Swapping residues in an antibody against Cx9C motif-containing protein 4

The target was mitochondrial Cx9C motif-containing protein 4 from Pucciniomycotina: MALSDDPPCQAEACAIQDCLMAKNYQESRCLGVIDRLYACCDSMYKKDSNAHSTACPKPSVVARKLKERDERGGSKK

The starting antibody Fv, numbered sequentially along each chain, was: VH: EVQLEESGGGLVTPGGSLRLSCAASGYTIFFFAMSWVRQTPEKRLEWVAFIIPLNGEKSYPDTVKGRFTISRDDAKNTLYLQMSSLQSEDTAMYYCTRHNHYSFHYWGRGTTLTVSS VL: QAVVTQESALTTSPGETVTLTCRSSTGAITDSNYANWVQEKPDHLFTGLIGATSKRLAGVPVRFSGSLIGGKAALTITGAQTEDEAIYFCALFHKNRAVFGGGTKLTVL

In silico complex, binder last:
């Protein structure tokens, strides 16, 4: 049996917690790690529309968060 | 500093309902798993609800399943426990706790629920 | 549901090494059970010490360590101190469900 207990994007989700704990919960210092989770989840949903992961919010939340990332690319949110 | 503050406990008659709140500060609850754990008058700890970070899936032991609902309001940074069909066995001190992954790390000071005729 | 069993009480002295154990009725405890150790001090002051079998949580003194020994989870206090007098609970996960042990009252004399 292959990997059965490693949901998609779990590593990215764990990295967010590790970053926040290391950066005294300063989210602005962890945006890169947070954005990587949403990018991972978006990729999962595009590859298989029926995909599910406990590490991934609903597709609508992922889409909204990636739009917020793109808007940060040249301005402060 | 991570802090958790429970509220909403009280005296309820059997069959009644009550909602507990847990105000979290010092971190964003969306990114971390949280639990409700109760300590009975016999000093036993019982896990009663779990919500994972991000996607927010929930789990419950059979003793409370269908009667208790954990939820979070990310805008208020607050965790809830909605309890219904309360029984005398639900009498306990209720704690919210924030996980570091699966580790029960930070705990609140608790709020008391008494179910009595 | 699994029953998680701990010693009801243990006594040690300052400077001594003491080990508390945690056993599951369903069989040997493994790393997939993410064994937790939680300390309760008066009045209802709970704090996590150890998670994932052996990971010391932030703020926890280095004298506390966790391990698996002979199919049981173990909390070892190396060089116990008087302030370590407390009740210690273990908890085991099976997927996203947790079960607590009955707690061990540690007395430090």
């Amino acid at each position: 049996m292959a990997l059965s207990d490693d949901p998609p994007c779990q590593a990215e989700a764990c990295a967010i917690q590790d970053c926040l704990m290391a950066k005294n919960y300063q989210e602005s210092r962890c945006l890169g790690v947070i954005d990587r989770l949403y990018a991972c989840c978006d990729s999962m949903y595009k590859k298989d529309s029926n995909a599910h992961s406990t590490a991934c919010p609903k597709p609508s939340v992922v889409a909204r968060k990636l739009k917020e990332r793109d808007e940060r690319g040249g301005s402060k949110k | 500093e991570v802090q958790l503050e429970e509220s909403g406990g009280g005296l309820v008659t059997p069959g009644g309902s009550l909602r507990l709140s847990c105000a979290a500060s010092g971190y964003t609850i969306f990114f971390f798993a949280m639990s409700w754990v109760r300590q009975t008058p016999e000093k036993r700890l019982e896990w009663v609800a779990f919500i994972i970070p991000l996607n927010g899936e929930k789990s419950y032991p059979d003793t409370v399943k269908g009667r208790f609902t954990i939820s979070r309001d990310d805008a208020k940074n607050t965790l809830y426990l909605q309890m219904s069909s309360l029984q005398s066995e639900d009498t306990a001190m209720y704690y919210c706790t924030r996980h570091n992954h699966y580790s029960f790390h930070y705990w609140g000071r608790g709020t008391t629920l008494t179910v009595s005729s | 549901q699994a029953v998680v069993t701990q010693e009801s009480a243990l006594t040690t002295s300052p400077g001594e090494t003491v080990t508390l154990t945690c056993r599951s009725s369903t069989g040997a405890i493994t790393d997939s059970n993410y064994a937790n150790w939680v300390q309760e001090k008066p009045d209802h002051l709970f704090t996590g010490l150890i998670g994932a079998t052996s990971k010391r949580l932030a703020g926890v003194p280095v004298r506390f360590s966790g391990s698996l020994i002979g199919g049981k989870a173990a909390l070892t206090i190396t060089g116990a101190q008087t302030e370590d007098e407390a009740i210690y609970f273990c908890a085991l996960f099976h997927k996203n469900r947790a079960v607590f042990g009955g707690g061990t009252k540690l007395t430090v004399l």

All structures and outcomes here are a model's predictions, plausible but never measured.

The first mutant was heavy-chain L54F in CDR-H2, where leucine lay against target A13, L37, A55 and P57. Predicted binding improved, and this became the template for further swaps. The phenylalanine traded target P57 for I16, and its broader ring probably filled this nonpolar patch better.

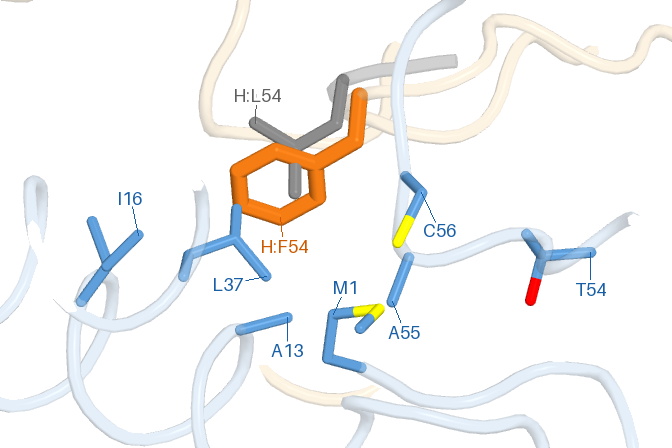
Heavy-chain L54F, with the old side chain gray, the new one orange, and target residues including A13, I16, L37 and A55 blue. Each close-up shows one of several predicted models, with close polar atoms joined by dashes; a bond that most other predictions lack is treated as absent in the text.

Heavy-chain F32I/Y102R changed a CDR-H1 ring touching target Q17, L20, M21 and Y25, and a CDR-H3 tyrosine hydrogen-bonded to the backbone of target A2. Predicted affinity decreased sharply. The isoleucine reached only target Y25, the arginine found no lasting partner, and hydrogen bonds to target Q17 and H52 disappeared elsewhere. Losing either ring could have been responsible.

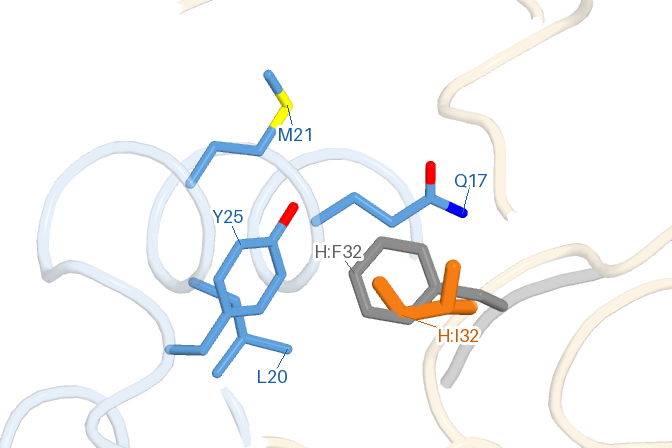
Heavy-chain F32I beside target Q17, L20, M21 and Y25.

In CDR-H1, heavy-chain Y27H replaced a tyrosine resting on target Y25. The swap was predicted to be very damaging. Histidine kept that contact, but heavy-chain T28, F30 and F32 lost target E27, P57 and M21, respectively. The smaller, more polar ring may have supported the loop less well in this pose.

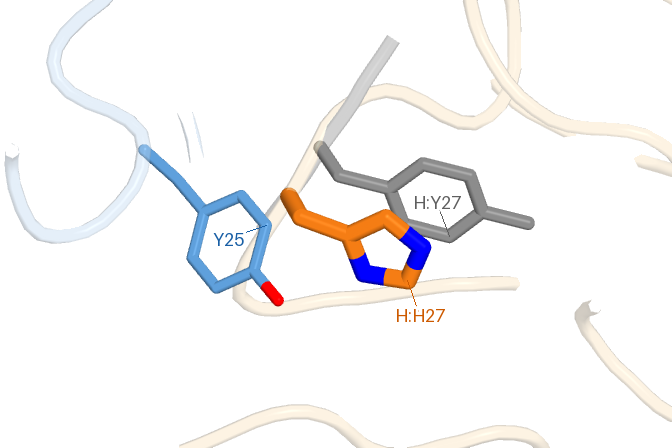
Heavy-chain Y27H beside target Y25.

Heavy-chain F30Y/F31W enlarged two CDR-H1 rings, the first touching target P57 and the second target I16, L20, E27 and I34. Predicted binding was reduced. Tryptophan kept its predecessor's partners and added a hydrogen bond to target E27, and heavy-chain H101 gained contacts, but the tyrosine only grazed target Y38 and P57. Looser packing there may have outweighed the additions, though neither swap was tested alone.

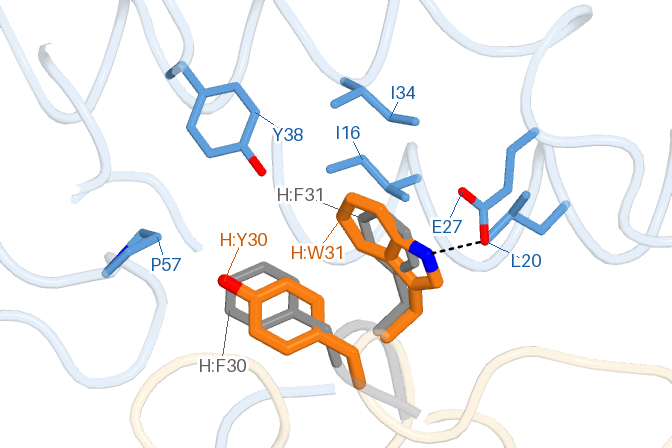
Heavy-chain F30Y/F31W among target I16, L20, E27, I34, Y38 and P57.

Heavy-chain F32Y/E57A added a hydroxyl to the ring touching target Q17, L20, M21 and Y25, and removed a CDR-H2 glutamate hydrogen-bonded to target H52. The result was a predicted gain, and both swaps joined the template. Alanine made no stable contact, while tyrosine stayed against target L20 and Y25 and hydrogen-bonded to E27. The antibody shifted: heavy-chain F30 gained target A55 and C56, the heavy-chain T28 backbone bonded to target E27, and heavy-chain V2 and Y27 left target Y25. The hydroxyl's bond to the carboxylate plausibly favored this new pose.

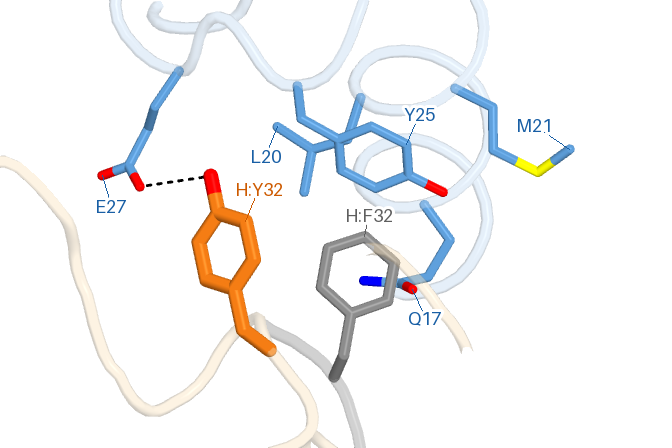
Heavy-chain F32Y with target L20, Y25 and E27.

Heavy-chain F30D put an acid in place of the ring now covering target A55, C56 and P57. By the model, this mutant was far less likely to bind. Aspartate merely brushed the proline, and contacts with target T54 and R64 vanished elsewhere. A short, charged side chain probably suited this largely nonpolar loop poorly.

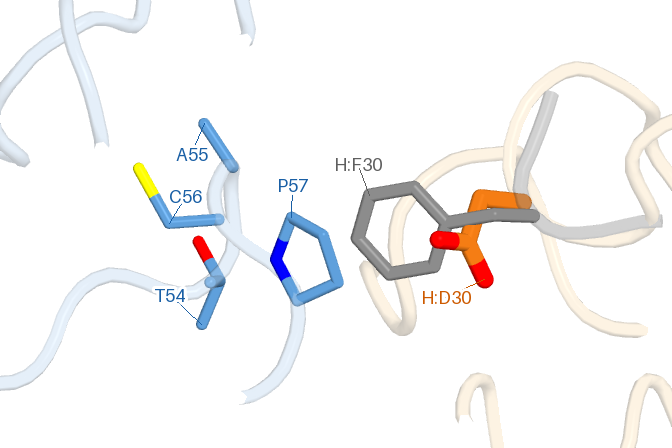
Heavy-chain F30D near target A55, C56 and P57.

Heavy-chain F54L restored the original leucine where phenylalanine now touched target A13, I16, Q17 and A55. A large predicted loss followed. Leucine held only target A13, suggesting that the ring's reach was needed to span the target's helix and neighboring loop.

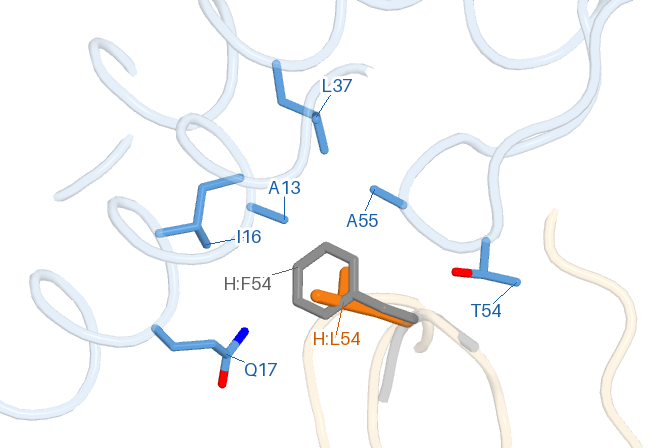
Heavy-chain F54L with target A13, I16, Q17 and A55.

In CDR-H3, heavy-chain H101Y replaced a histidine that skimmed target Y25. Predicted binding was essentially unchanged, and the template kept histidine. Tyrosine lay against target M21, N24 and Y25 and hydrogen-bonded to the backbones of the first two. The contacts did not explain why this brought no benefit.

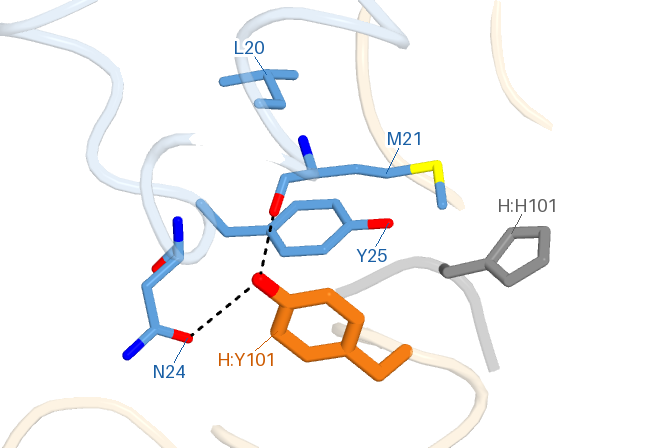
Heavy-chain H101Y near target M21, N24 and Y25, with the old binder overlaid on the new pose.

The next mutant paired heavy-chain N100S, at a CDR-H3 contact with target Y25, with light-chain A58G, at a faint CDR-L2 contact with target N24. The pair was predicted to be tolerated but was not kept. Both smaller residues preserved those contacts, and heavy-chain H101 settled against target Y25, so neither original side chain seemed essential.

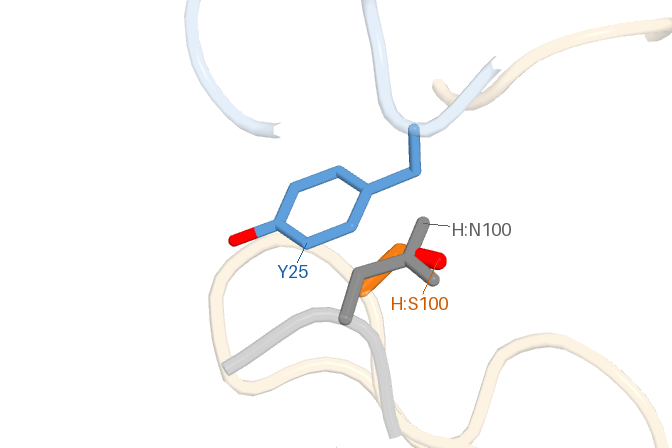
Heavy-chain N100S beside target Y25.

Heavy-chain Y27L revisited a tyrosine that, since the shift, only grazed target E27. Predicted affinity stayed about level, and the template stood. Leucine made the same marginal contact. Histidine had been tried while this position still leaned on target Y25, so the new pose may have relaxed its requirements, or leucine may simply have been the better substitute.

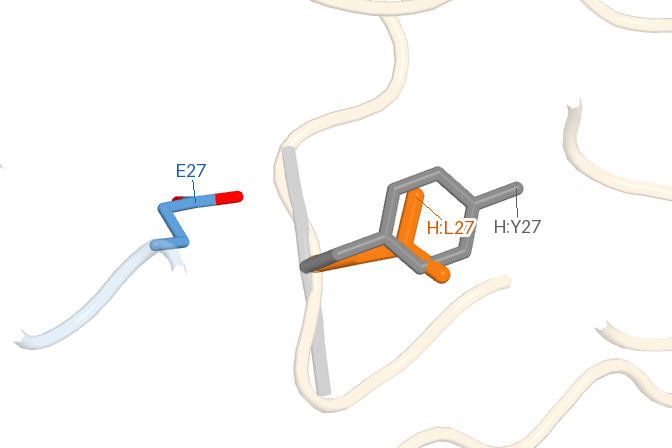
Heavy-chain Y27L near target E27.

Heavy-chain Y32F removed the hydroxyl bonded to target E27 from the ring touching target L20 and Y25. Predicted binding was greatly reduced. The pose slid back toward its earlier contacts: the ring regained target Q17 and M21, but heavy-chain F30 lost target A55 and C56, and heavy-chain T28 lost its backbone bond. Because heavy-chain A57 remained, this pointed to the tyrosine as the source of the earlier gain.

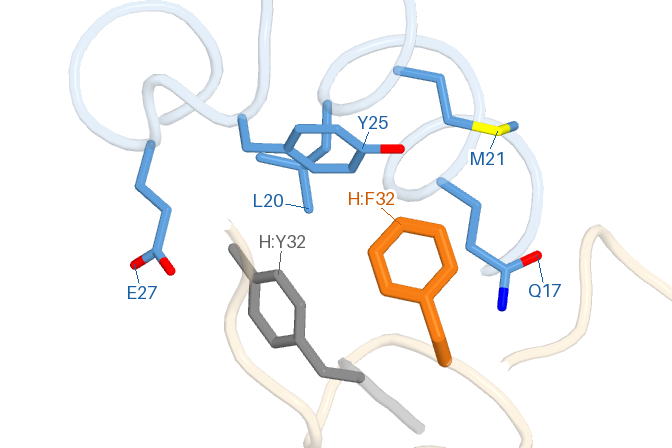
Heavy-chain Y32F among target Q17, L20, M21, Y25 and E27.

Heavy-chain F31N replaced a ring nestled against target I16, I34 and L37, at a position whose backbone hydrogen-bonded to target Q17. This was predicted to be severely damaging. The model could no longer place the antibody reliably, probably because a small amide could not fill the hydrophobic space between the target's helices.

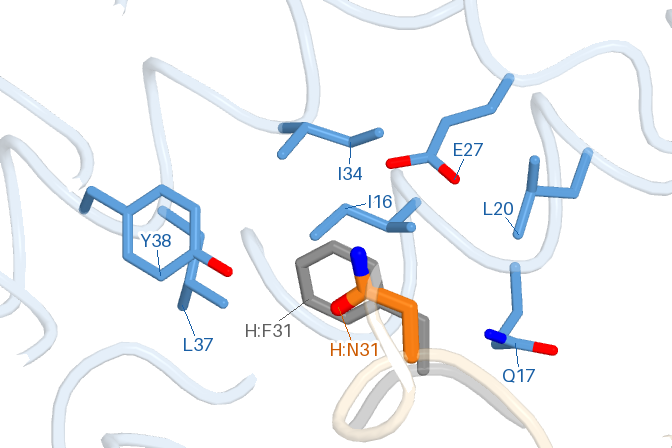
Heavy-chain F31N with target I16, Q17, I34 and L37.

In CDR-L2, light-chain K55R exchanged a lysine that scarcely reached target N24. The model found binding about equally likely, and the swap was not carried forward. Arginine hydrogen-bonded to target N24 and the backbone of target M21. At the interface's edge, such bonds may do little more than replace bonds to water.

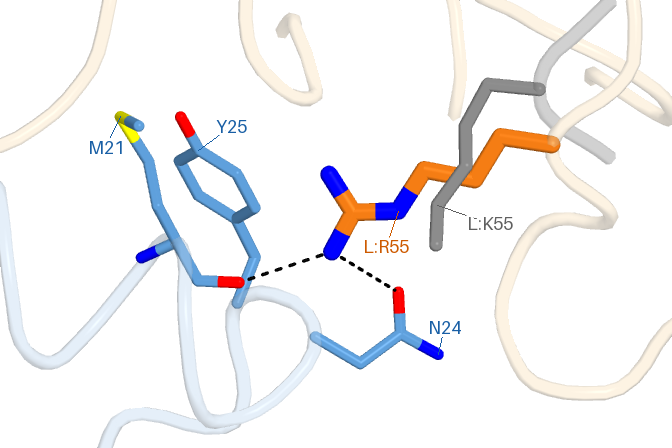
Light-chain K55R near target M21, N24 and Y25.

Heavy-chain F31D put a carboxylate where the ring met target I16, I34 and L37. Predicted affinity decreased steeply. As with asparagine, no dependable pose emerged. Since the neutral and charged replacements both suffered, the missing hydrophobic bulk was the likelier cause than charge alone.

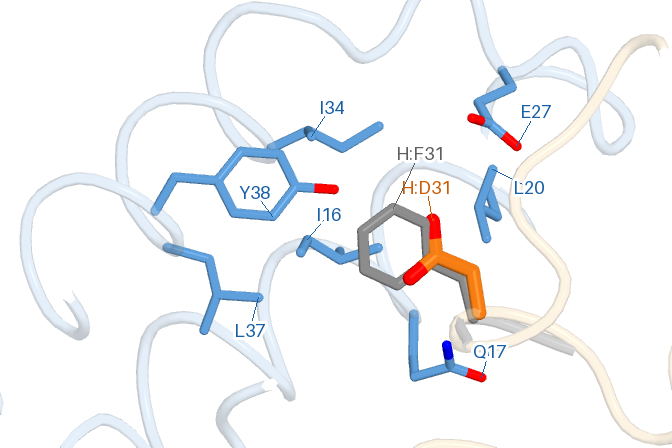
Heavy-chain F31D overlaid on the template's pose, with target I16, Q17, I34 and L37.

In CDR-H1, heavy-chain T28Y replaced a threonine that hydrogen-bonded to target E27 through both side chain and backbone. The predicted loss was large. Tyrosine instead lay against target Y38, V61 and K65, and both bonds were gone. The new packing apparently could not repay the loss of a compact grip on the glutamate.

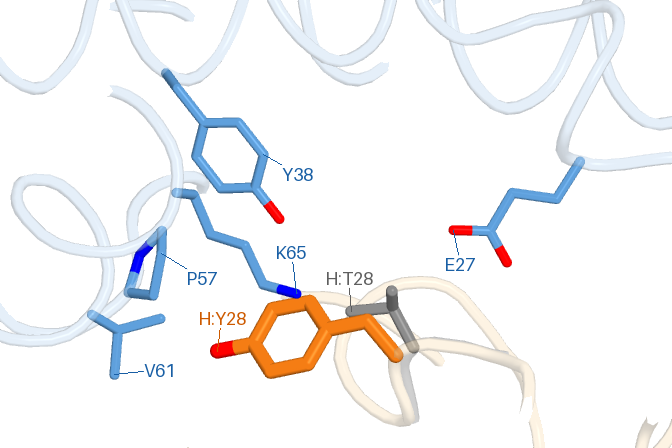
Heavy-chain T28Y with target E27, Y38, V61 and K65.

The best design carried heavy-chain F32Y/L54F/E57A, with a confidently modelled interface and greatly improved predicted binding over the start: VH: EVQLEESGGGLVTPGGSLRLSCAASGYTIFFYAMSWVRQTPEKRLEWVAFIIPFNGAKSYPDTVKGRFTISRDDAKNTLYLQMSSLQSEDTAMYYCTRHNHYSFHYWGRGTTLTVSS VL: QAVVTQESALTTSPGETVTLTCRSSTGAITDSNYANWVQEKPDHLFTGLIGATSKRLAGVPVRFSGSLIGGKAALTITGAQTEDEAIYFCALFHKNRAVFGGGTKLTVL

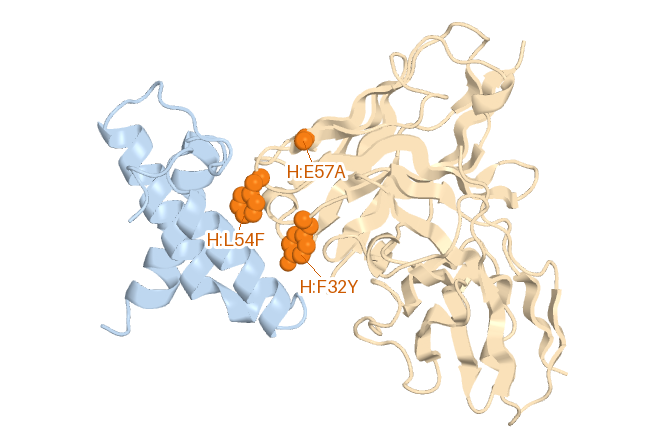
The final complex, with the target pale blue, the antibody pale orange, and side chains changed from the start as orange spheres.

Against this target, the predictions favored an interface carried by heavy-chain CDR-H1 and CDR-H2. Three heavy-chain phenylalanines supplied the packing: F30 on the target's A55–P57 loop, F31 against target I16, I34 and L37, and F54 across target A13, I16, Q17 and A55. Target E27 was best served by hydroxyl donors, a small one at heavy-chain T28 and an aromatic one at heavy-chain Y32. The predictions argued against small polar or acidic replacements for heavy-chain F30 and F31, and against shrinking heavy-chain F54, putting a bulky ring at heavy-chain T28 or removing the heavy-chain Y32 hydroxyl. Extra hydrogen bonds around target M21 and N24 offered no clear predicted gain.